A helical minibinder against a Streptomyces RICIN domain-containing protein

The target, a RICIN domain-containing protein from Streptomyces, possibly one domain of it: MYGGQLSGTRTLTASGKALDDPASSGTSGTQLITWTPHGGPNQQWQLTLNGDGGYTMVNGASKLCADVAGGATTAGAAVVQATCTGRDSQRWQLTALGAGRYSVANKNSALLLTTASAADGAQVTQQTADGSAYQQWQVV

The starting design, a 73-residue minibinder: QRLSEEEKRRIYDEIYEAVFERLGPSSPEAIELQRLYPEAWRTGSSGLYAREFRRARRLLRRAGLRAARRRLQ

This is the structural model for those sequences.
Amino acid sequence: MYGGQLSGTRTLTASGKALDDPASSGTSGTQLITWTPHGGPNQQWQLTLNGDGGYTMVNGASKLCADVAGGATTAGAAVVQATCTGRDSQRWQLTALGAGRYSVANKNSALLLTTASAADGAQVTQQTADGSAYQQWQVV
Amino acid sequence: QRLSEEEKRRIYDEIYEAVFERLGPSSPEAIELQRLYPEAWRTGSSGLYAREFRRARRLLRRAGLRAARRRLQ
């Protein structure tokens, strides 16, 4: 649903693991991972609705924006945190899939936020839609 | 009268939710919609929304979801 329903401080989980700034890194360019949820600020994301109907996602620890490395449009490119600039690679469409799950698509590439596995420390990339649970995010 | 971009997005979300509930997010139809909708959003193209609209209507018809399809008419 649109209309700012997802705005606020959120945890995004895929396969039971939370989108995470590893070790609460403050560094622009740090690749995001998924990790066992623990509620810390490095796993909390401030979602703000943009005028285009998508969201900016700001990490609670680093205050950096979820982005794609180098603004890449290729599948497999790393999802990172970066200085917030408002660019399209920092804008995300969250689309309901039912049962509280969402796909999370990058505006610049149209590719989906995807974790590599259910293991702690799994790297997050953008990928073509493949129907896997690794691209299906609960937003709480 | 014409639908605003926000109204189109709302309708597309309802269509996607209905398809995903009926066929599952891993079905070929649901995967195709998950590829098409972000492209439509990325480009903002009314023509792409029209194509996506027609495909969603066809998918709903196959799945028997007449009530949701009525919102596309």

The site spanned target strand residues, including W92, Q93, T95 to L97 and A105, and loops bearing Y2, D52, K107 to S109 and A129 to G131. The binder met it with its first two helices and the loop between them. All structures were modelled, and binding outcomes were predicted from those models rather than measured.

The first variant was R9Q + R35Y. Binder R9 had rested against target Y2, and R35 had hydrogen-bonded to the backbone of target A129. The pair was predicted to be strongly deleterious, with no reliable binding mode. Losing either arginine's long reach could have been responsible.

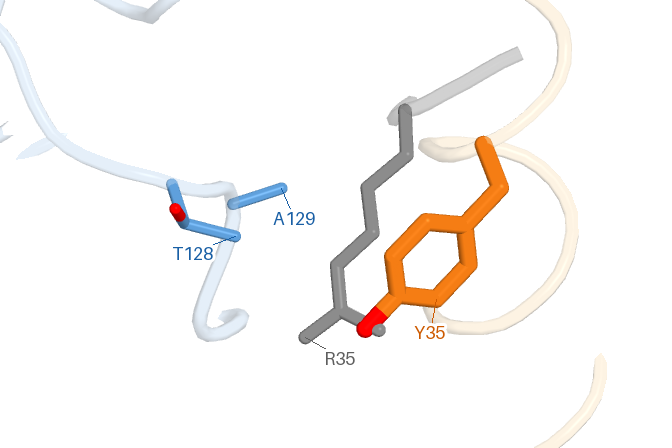
R35Y near target T128 and A129, laid onto the earlier pose, with the old side chain gray, the new one orange and target residues blue. Each close-up shows one of several predicted models, with close polar atoms joined by dashes; the text goes by what most predictions agree on, which may be fewer bonds.

In E6M + I31N, binder E6 had only grazed target Y2, while I31 had lain against the target's A129 to G131 loop. This variant was far less likely to bind, by the model, and found no dependable pose. Polar asparagine may be a poor substitute for isoleucine's hydrophobic packing, although E6M could also have contributed.

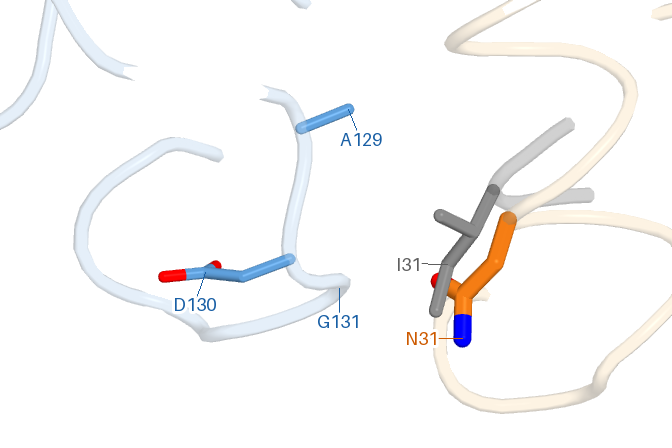
I31N beside target A129, D130 and G131, laid onto the earlier pose.

E39P replaced a second-helix glutamate that touched target A110. It was computed to be highly unfavorable, and the binder could not be placed with confidence. Proline lacks the amide hydrogen a helix uses, and a second one directly after binder P38 probably distorted this segment.

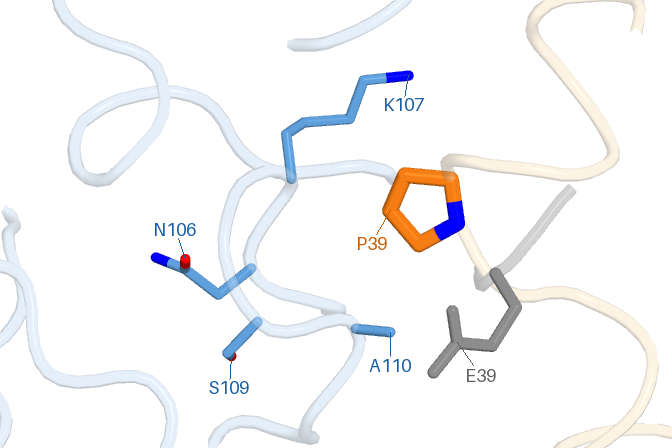
E39P with target N106, K107, S109 and A110.

S26F changed a loop serine that sat against target G131 and hydrogen-bonded to its backbone. It was predicted to be severely damaging, leaving the pose uncertain. Phenylalanine has no hydroxyl to offer, and its ring was probably too large for so close an approach.

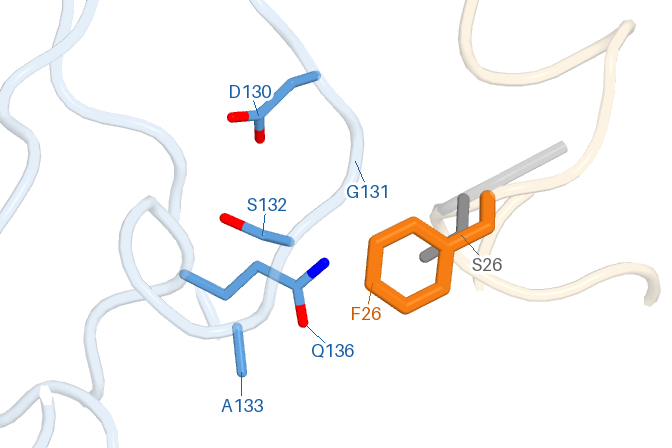
S26F near target D130, G131 and Q136, laid onto the earlier pose.

Y12R altered a first-helix position with no steady target contact. It was predicted to be beneficial, and the variant became the best design so far. R12 made no steady contact either, but binder R10 now touched target Y2, and binder E21 touched target G98. The effect was presumably indirect, perhaps a shift in how the first helix sat.

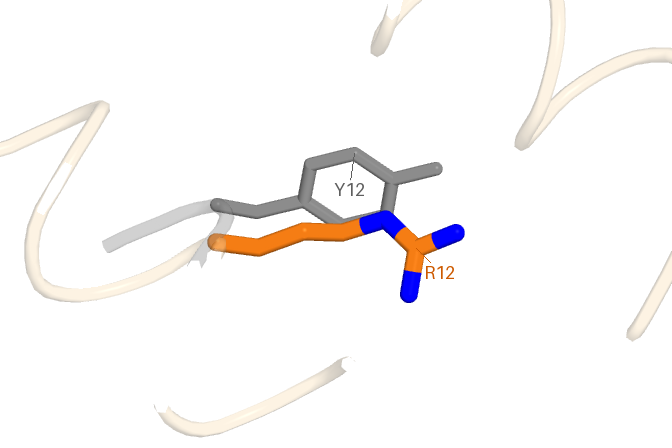
Y12R, with no target residue close enough to be drawn.

On this background came R42K. The binder's arginine had lain along target K107, N108 and S109. The mutation was predicted to be very harmful, and no convincing complex emerged. Lysine keeps the positive charge, so arginine's extra reach or broad, flat guanidinium group was probably what counted.

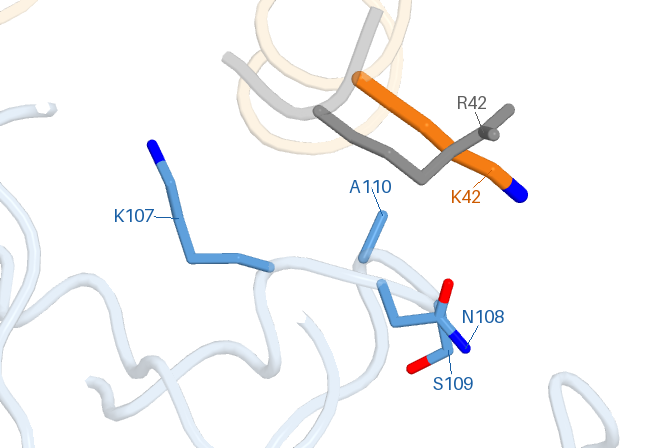
R42K with target K107, N108, S109 and A110.

R42Q put a neutral amide in place of the same arginine, beside the same target loop. This too was computed to be strongly unfavorable, with no reliable pose. Glutamine is polar but shorter, and its failure to substitute again suggested a need for arginine's shape.

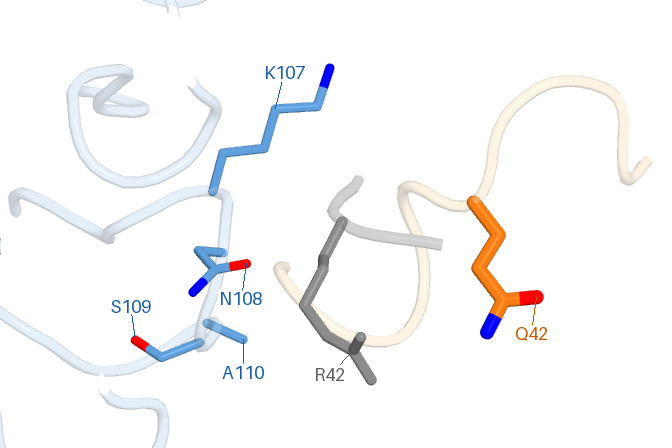
R42Q beside target K107 to A110, laid onto the earlier pose.

R12Y + I31V restored the tyrosine and shortened the isoleucine that touched target A129, D130 and G131. The pair was predicted to be deleterious. V31 kept A129 and D130 but lost G131. Binder P25 gained target R101 and E39 regained A110, while binder R10, E17 and E21 lost target Y2, A96 and G98, respectively. Undoing Y12R may explain much of the decline, so valine's own cost remained unclear.

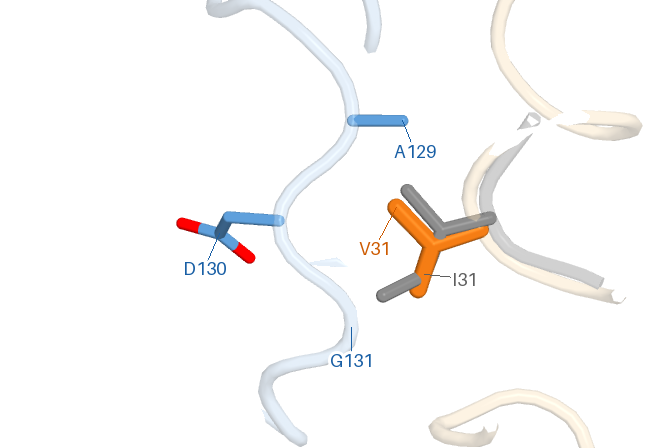
I31V with target A129, D130 and G131.

In Y16F + P38Y, binder Y16 had only brushed target T95 and A96, whereas P38 had nestled against target A105 and A110. The model made this variant much less likely to bind and gave it no settled pose. An aromatic ring may have crowded the proline's seat, though the lost hydroxyl of Y16 was not tested separately.

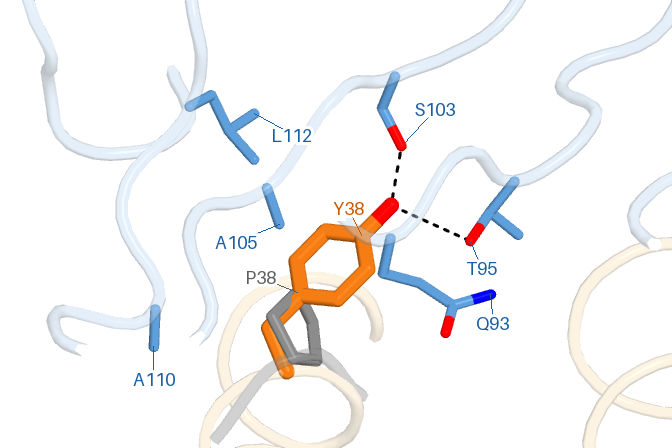
P38Y among target Q93, T95, S103, A105, A110 and L112.

Y37R replaced the binder tyrosine lying across target Q93 and T95. It was predicted to be highly damaging, and the binding mode became uncertain. A rigid ring can cover polar side chains on a strand surface, a job that flexible, charged arginine probably did poorly.

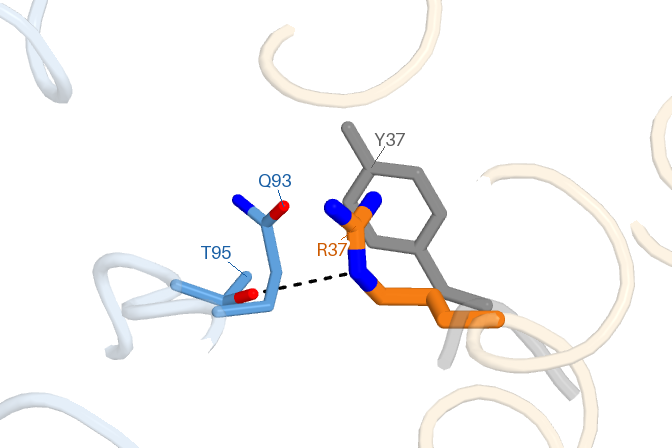
Y37R with target Q93 and T95.

Q34Y + W41R changed two second-helix residues. Q34 had touched target L97. W41 had hydrogen-bonded to the backbone of target D52 and packed against D52, G54, R91, W92, Q93 and K107. The pair was computed to be very unfavorable, without a trustworthy pose. Removing the broad indole and adding positive charge near target R91 and K107 was the likelier cause, but neither mutation was isolated.

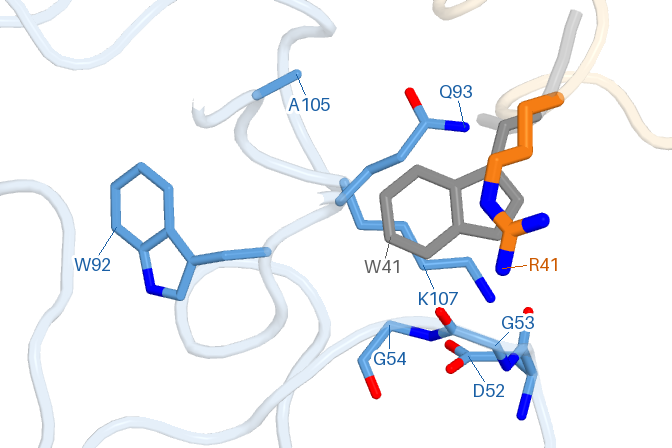
W41R near target D52, G54, W92, Q93 and K107, laid onto the earlier pose.

P38L changed only the proline against target A105 and A110. It was predicted to be severely harmful, and the model could not settle on a complex. Leucine suits alanines chemically, so its bulk, or the loss of proline's backbone constraint, was the more plausible problem.

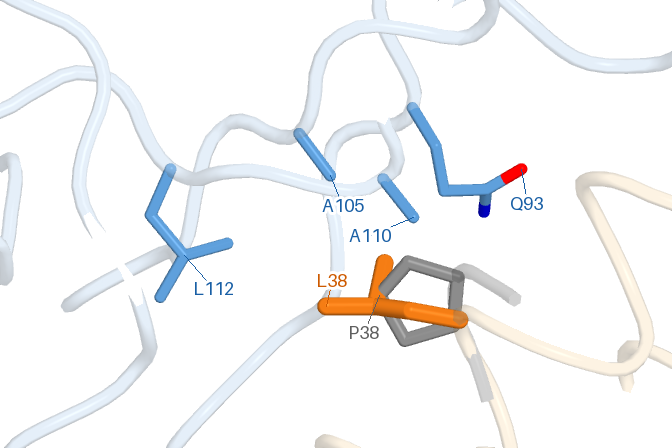
P38L with target Q93, A105, A110 and L112.

E52S + R66E altered the binder's third and fourth helices, where neither residue had a steady target contact. The pair was predicted to be strongly advantageous and joined Y12R in the best design so far. The new residues also lacked steady contacts, so the interface did not explain the gain. Effects on the binder's fold or charge distribution were possible, and neither mutation could be credited alone.

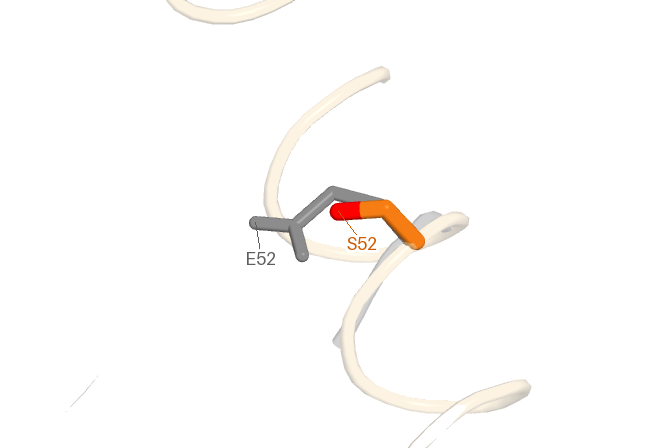
E52S, with no target residue close enough to be drawn.

P38D, made on this new background, again replaced the proline facing target A105 and A110. It was computed to be highly unfavorable, with no credible pose. Aspartate is fairly small, so avoiding bulk was apparently not enough; a carboxylate is also costly to bury against methyl groups.

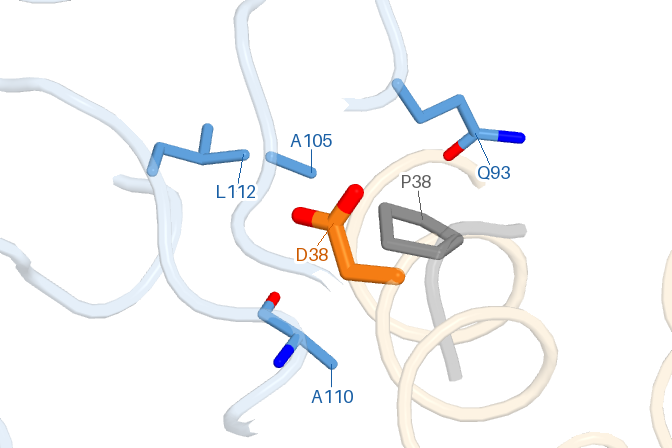
P38D near target Q93, A105, A110 and L112, laid onto the earlier pose.

In E17Q + R69A, binder E17 had packed against target A96 and G98, and R69 had made no steady contact. The variant was less likely to bind, by the model. Q17 kept A96 and hydrogen-bonded to target Y2 but lost G98. The new bond evidently did not offset the cost, which could have come from either mutation.

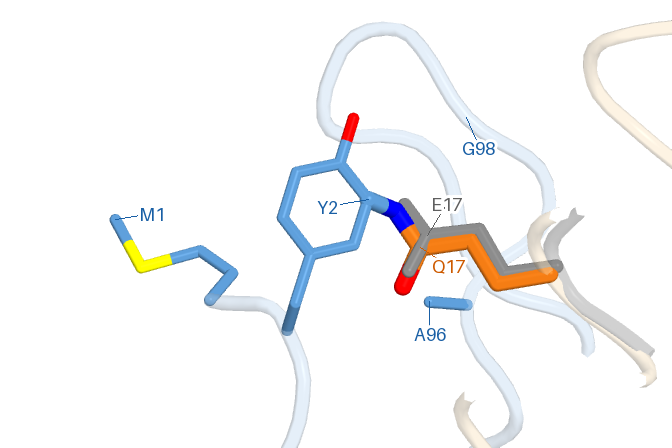
E17Q with target M1, Y2, A96 and G98.

E17D kept the charge of that glutamate beside target A96 and G98 but shortened it by one methylene. It was predicted to be strongly deleterious. D17 left both residues and hydrogen-bonded to the backbone of target M1. Binder R9 also lost target G53, and binder E14 lost its packing against target Y2. Glutamate's length probably helped seat the first helix, and aspartate is also a poorer helix former.

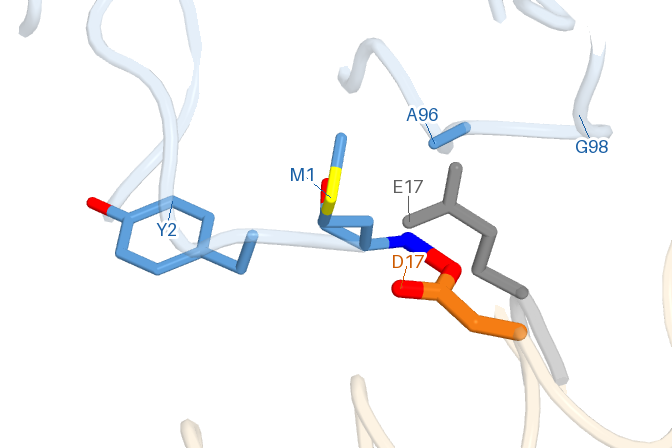
E17D with target M1, Y2, A96 and G98.

Q34H + P38R replaced the glutamine touching target L97 and the proline touching target A105 and A110. The pair was predicted to be very damaging. H34 hydrogen-bonded to target S103 and touched L112, while R38 kept both alanines, reached L112 and hydrogen-bonded to the A110 backbone. However, binder P25 lost target L97 and Q136, and binder S26 no longer packed against target G131. Either new side chain may have gained its local contacts by displacing the binder's loop.

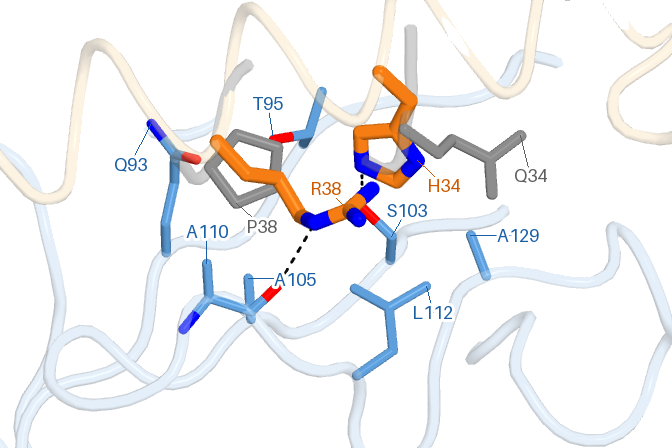
P38R + Q34H with target Q93, T95, S103, A105, A110 and L112.

R10E reversed the charge of a binder residue resting against target Y2. It was predicted to be neutral and was not carried forward. E10 made no steady contact, which suggested that this arginine's touch on Y2 was dispensable.

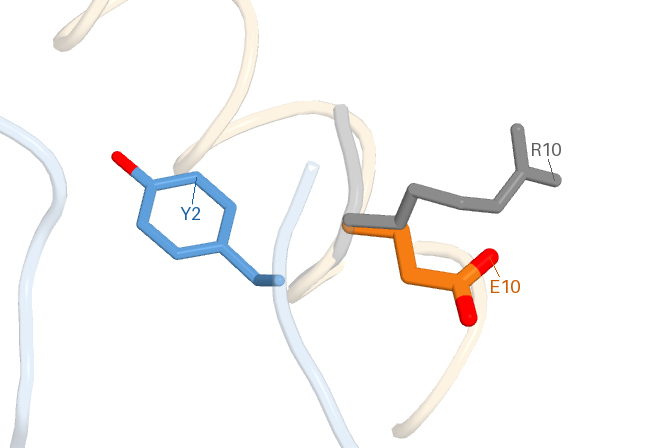
R10E near target Y2.

R42G removed the side chain that by now lay along target K107 to A110. The variant was far less likely to bind, by the model, and had no dependable pose. Glycine offers almost no packing surface and weakens helices, and like lysine and glutamine it lacks the guanidinium group this loop seemed to favor.

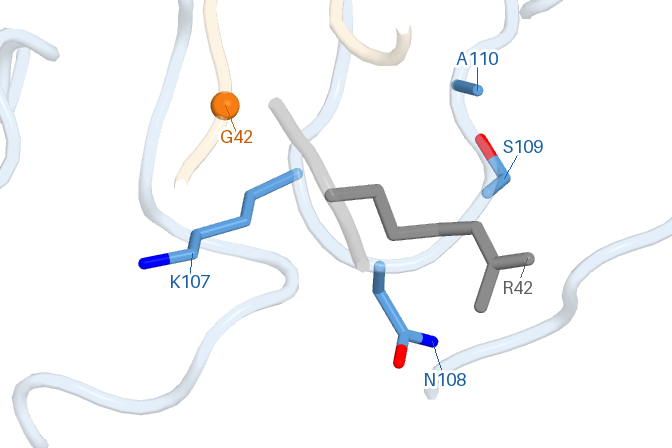
R42G beside target K107 to A110, laid onto the earlier pose.

The best design overall carried Y12R + E52S + R66E. It had a confidently modelled interface and was predicted to be far more likely to bind than the starting design.

Its sequence: QRLSEEEKRRIRDEIYEAVFERLGPSSPEAIELQRLYPEAWRTGSSGLYARSFRRARRLLRRAGLEAARRRLQ

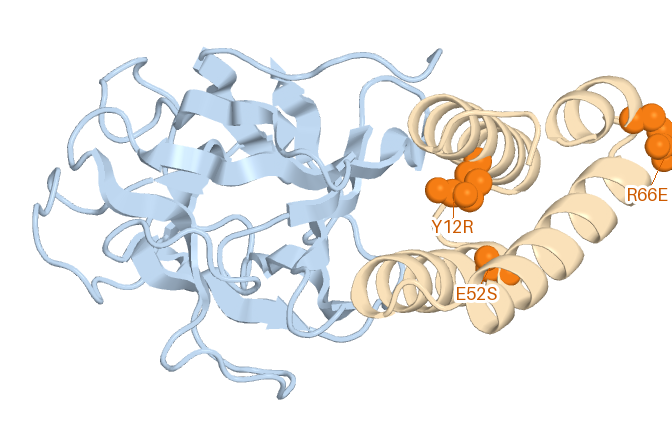
The whole final complex, with the target pale blue, the binder pale orange and the side chains that differ from the start as orange spheres.

The predictions favor a binder that preserves the contact face of its second helix: an aromatic Y37 across target Q93 and T95, a compact P38 against target A105 and A110, and arginine specifically at 42, along the target's K107 loop. They also favor keeping the broad W41 between target D52 and K107, the hydrophobic I31 on target A129 to G131, and Q34 on target L97, although these were only changed in pairs. A small hydrogen-bonding S26 suits target G131, and a full-length E17 suits target A96 and G98. Binder F20 and P25 also cover target L97, but were not tested.

The predictions argue against bulk at binder position 26, bulk or charge at 38, proline at 39, shortening at 17, and new hydrogen bonds bought at the expense of existing packing. Position 10 tolerated a charge reversal. The computed gains all came from positions without steady target contact, so the predictions favor keeping the central contacts intact and varying the scaffold behind them.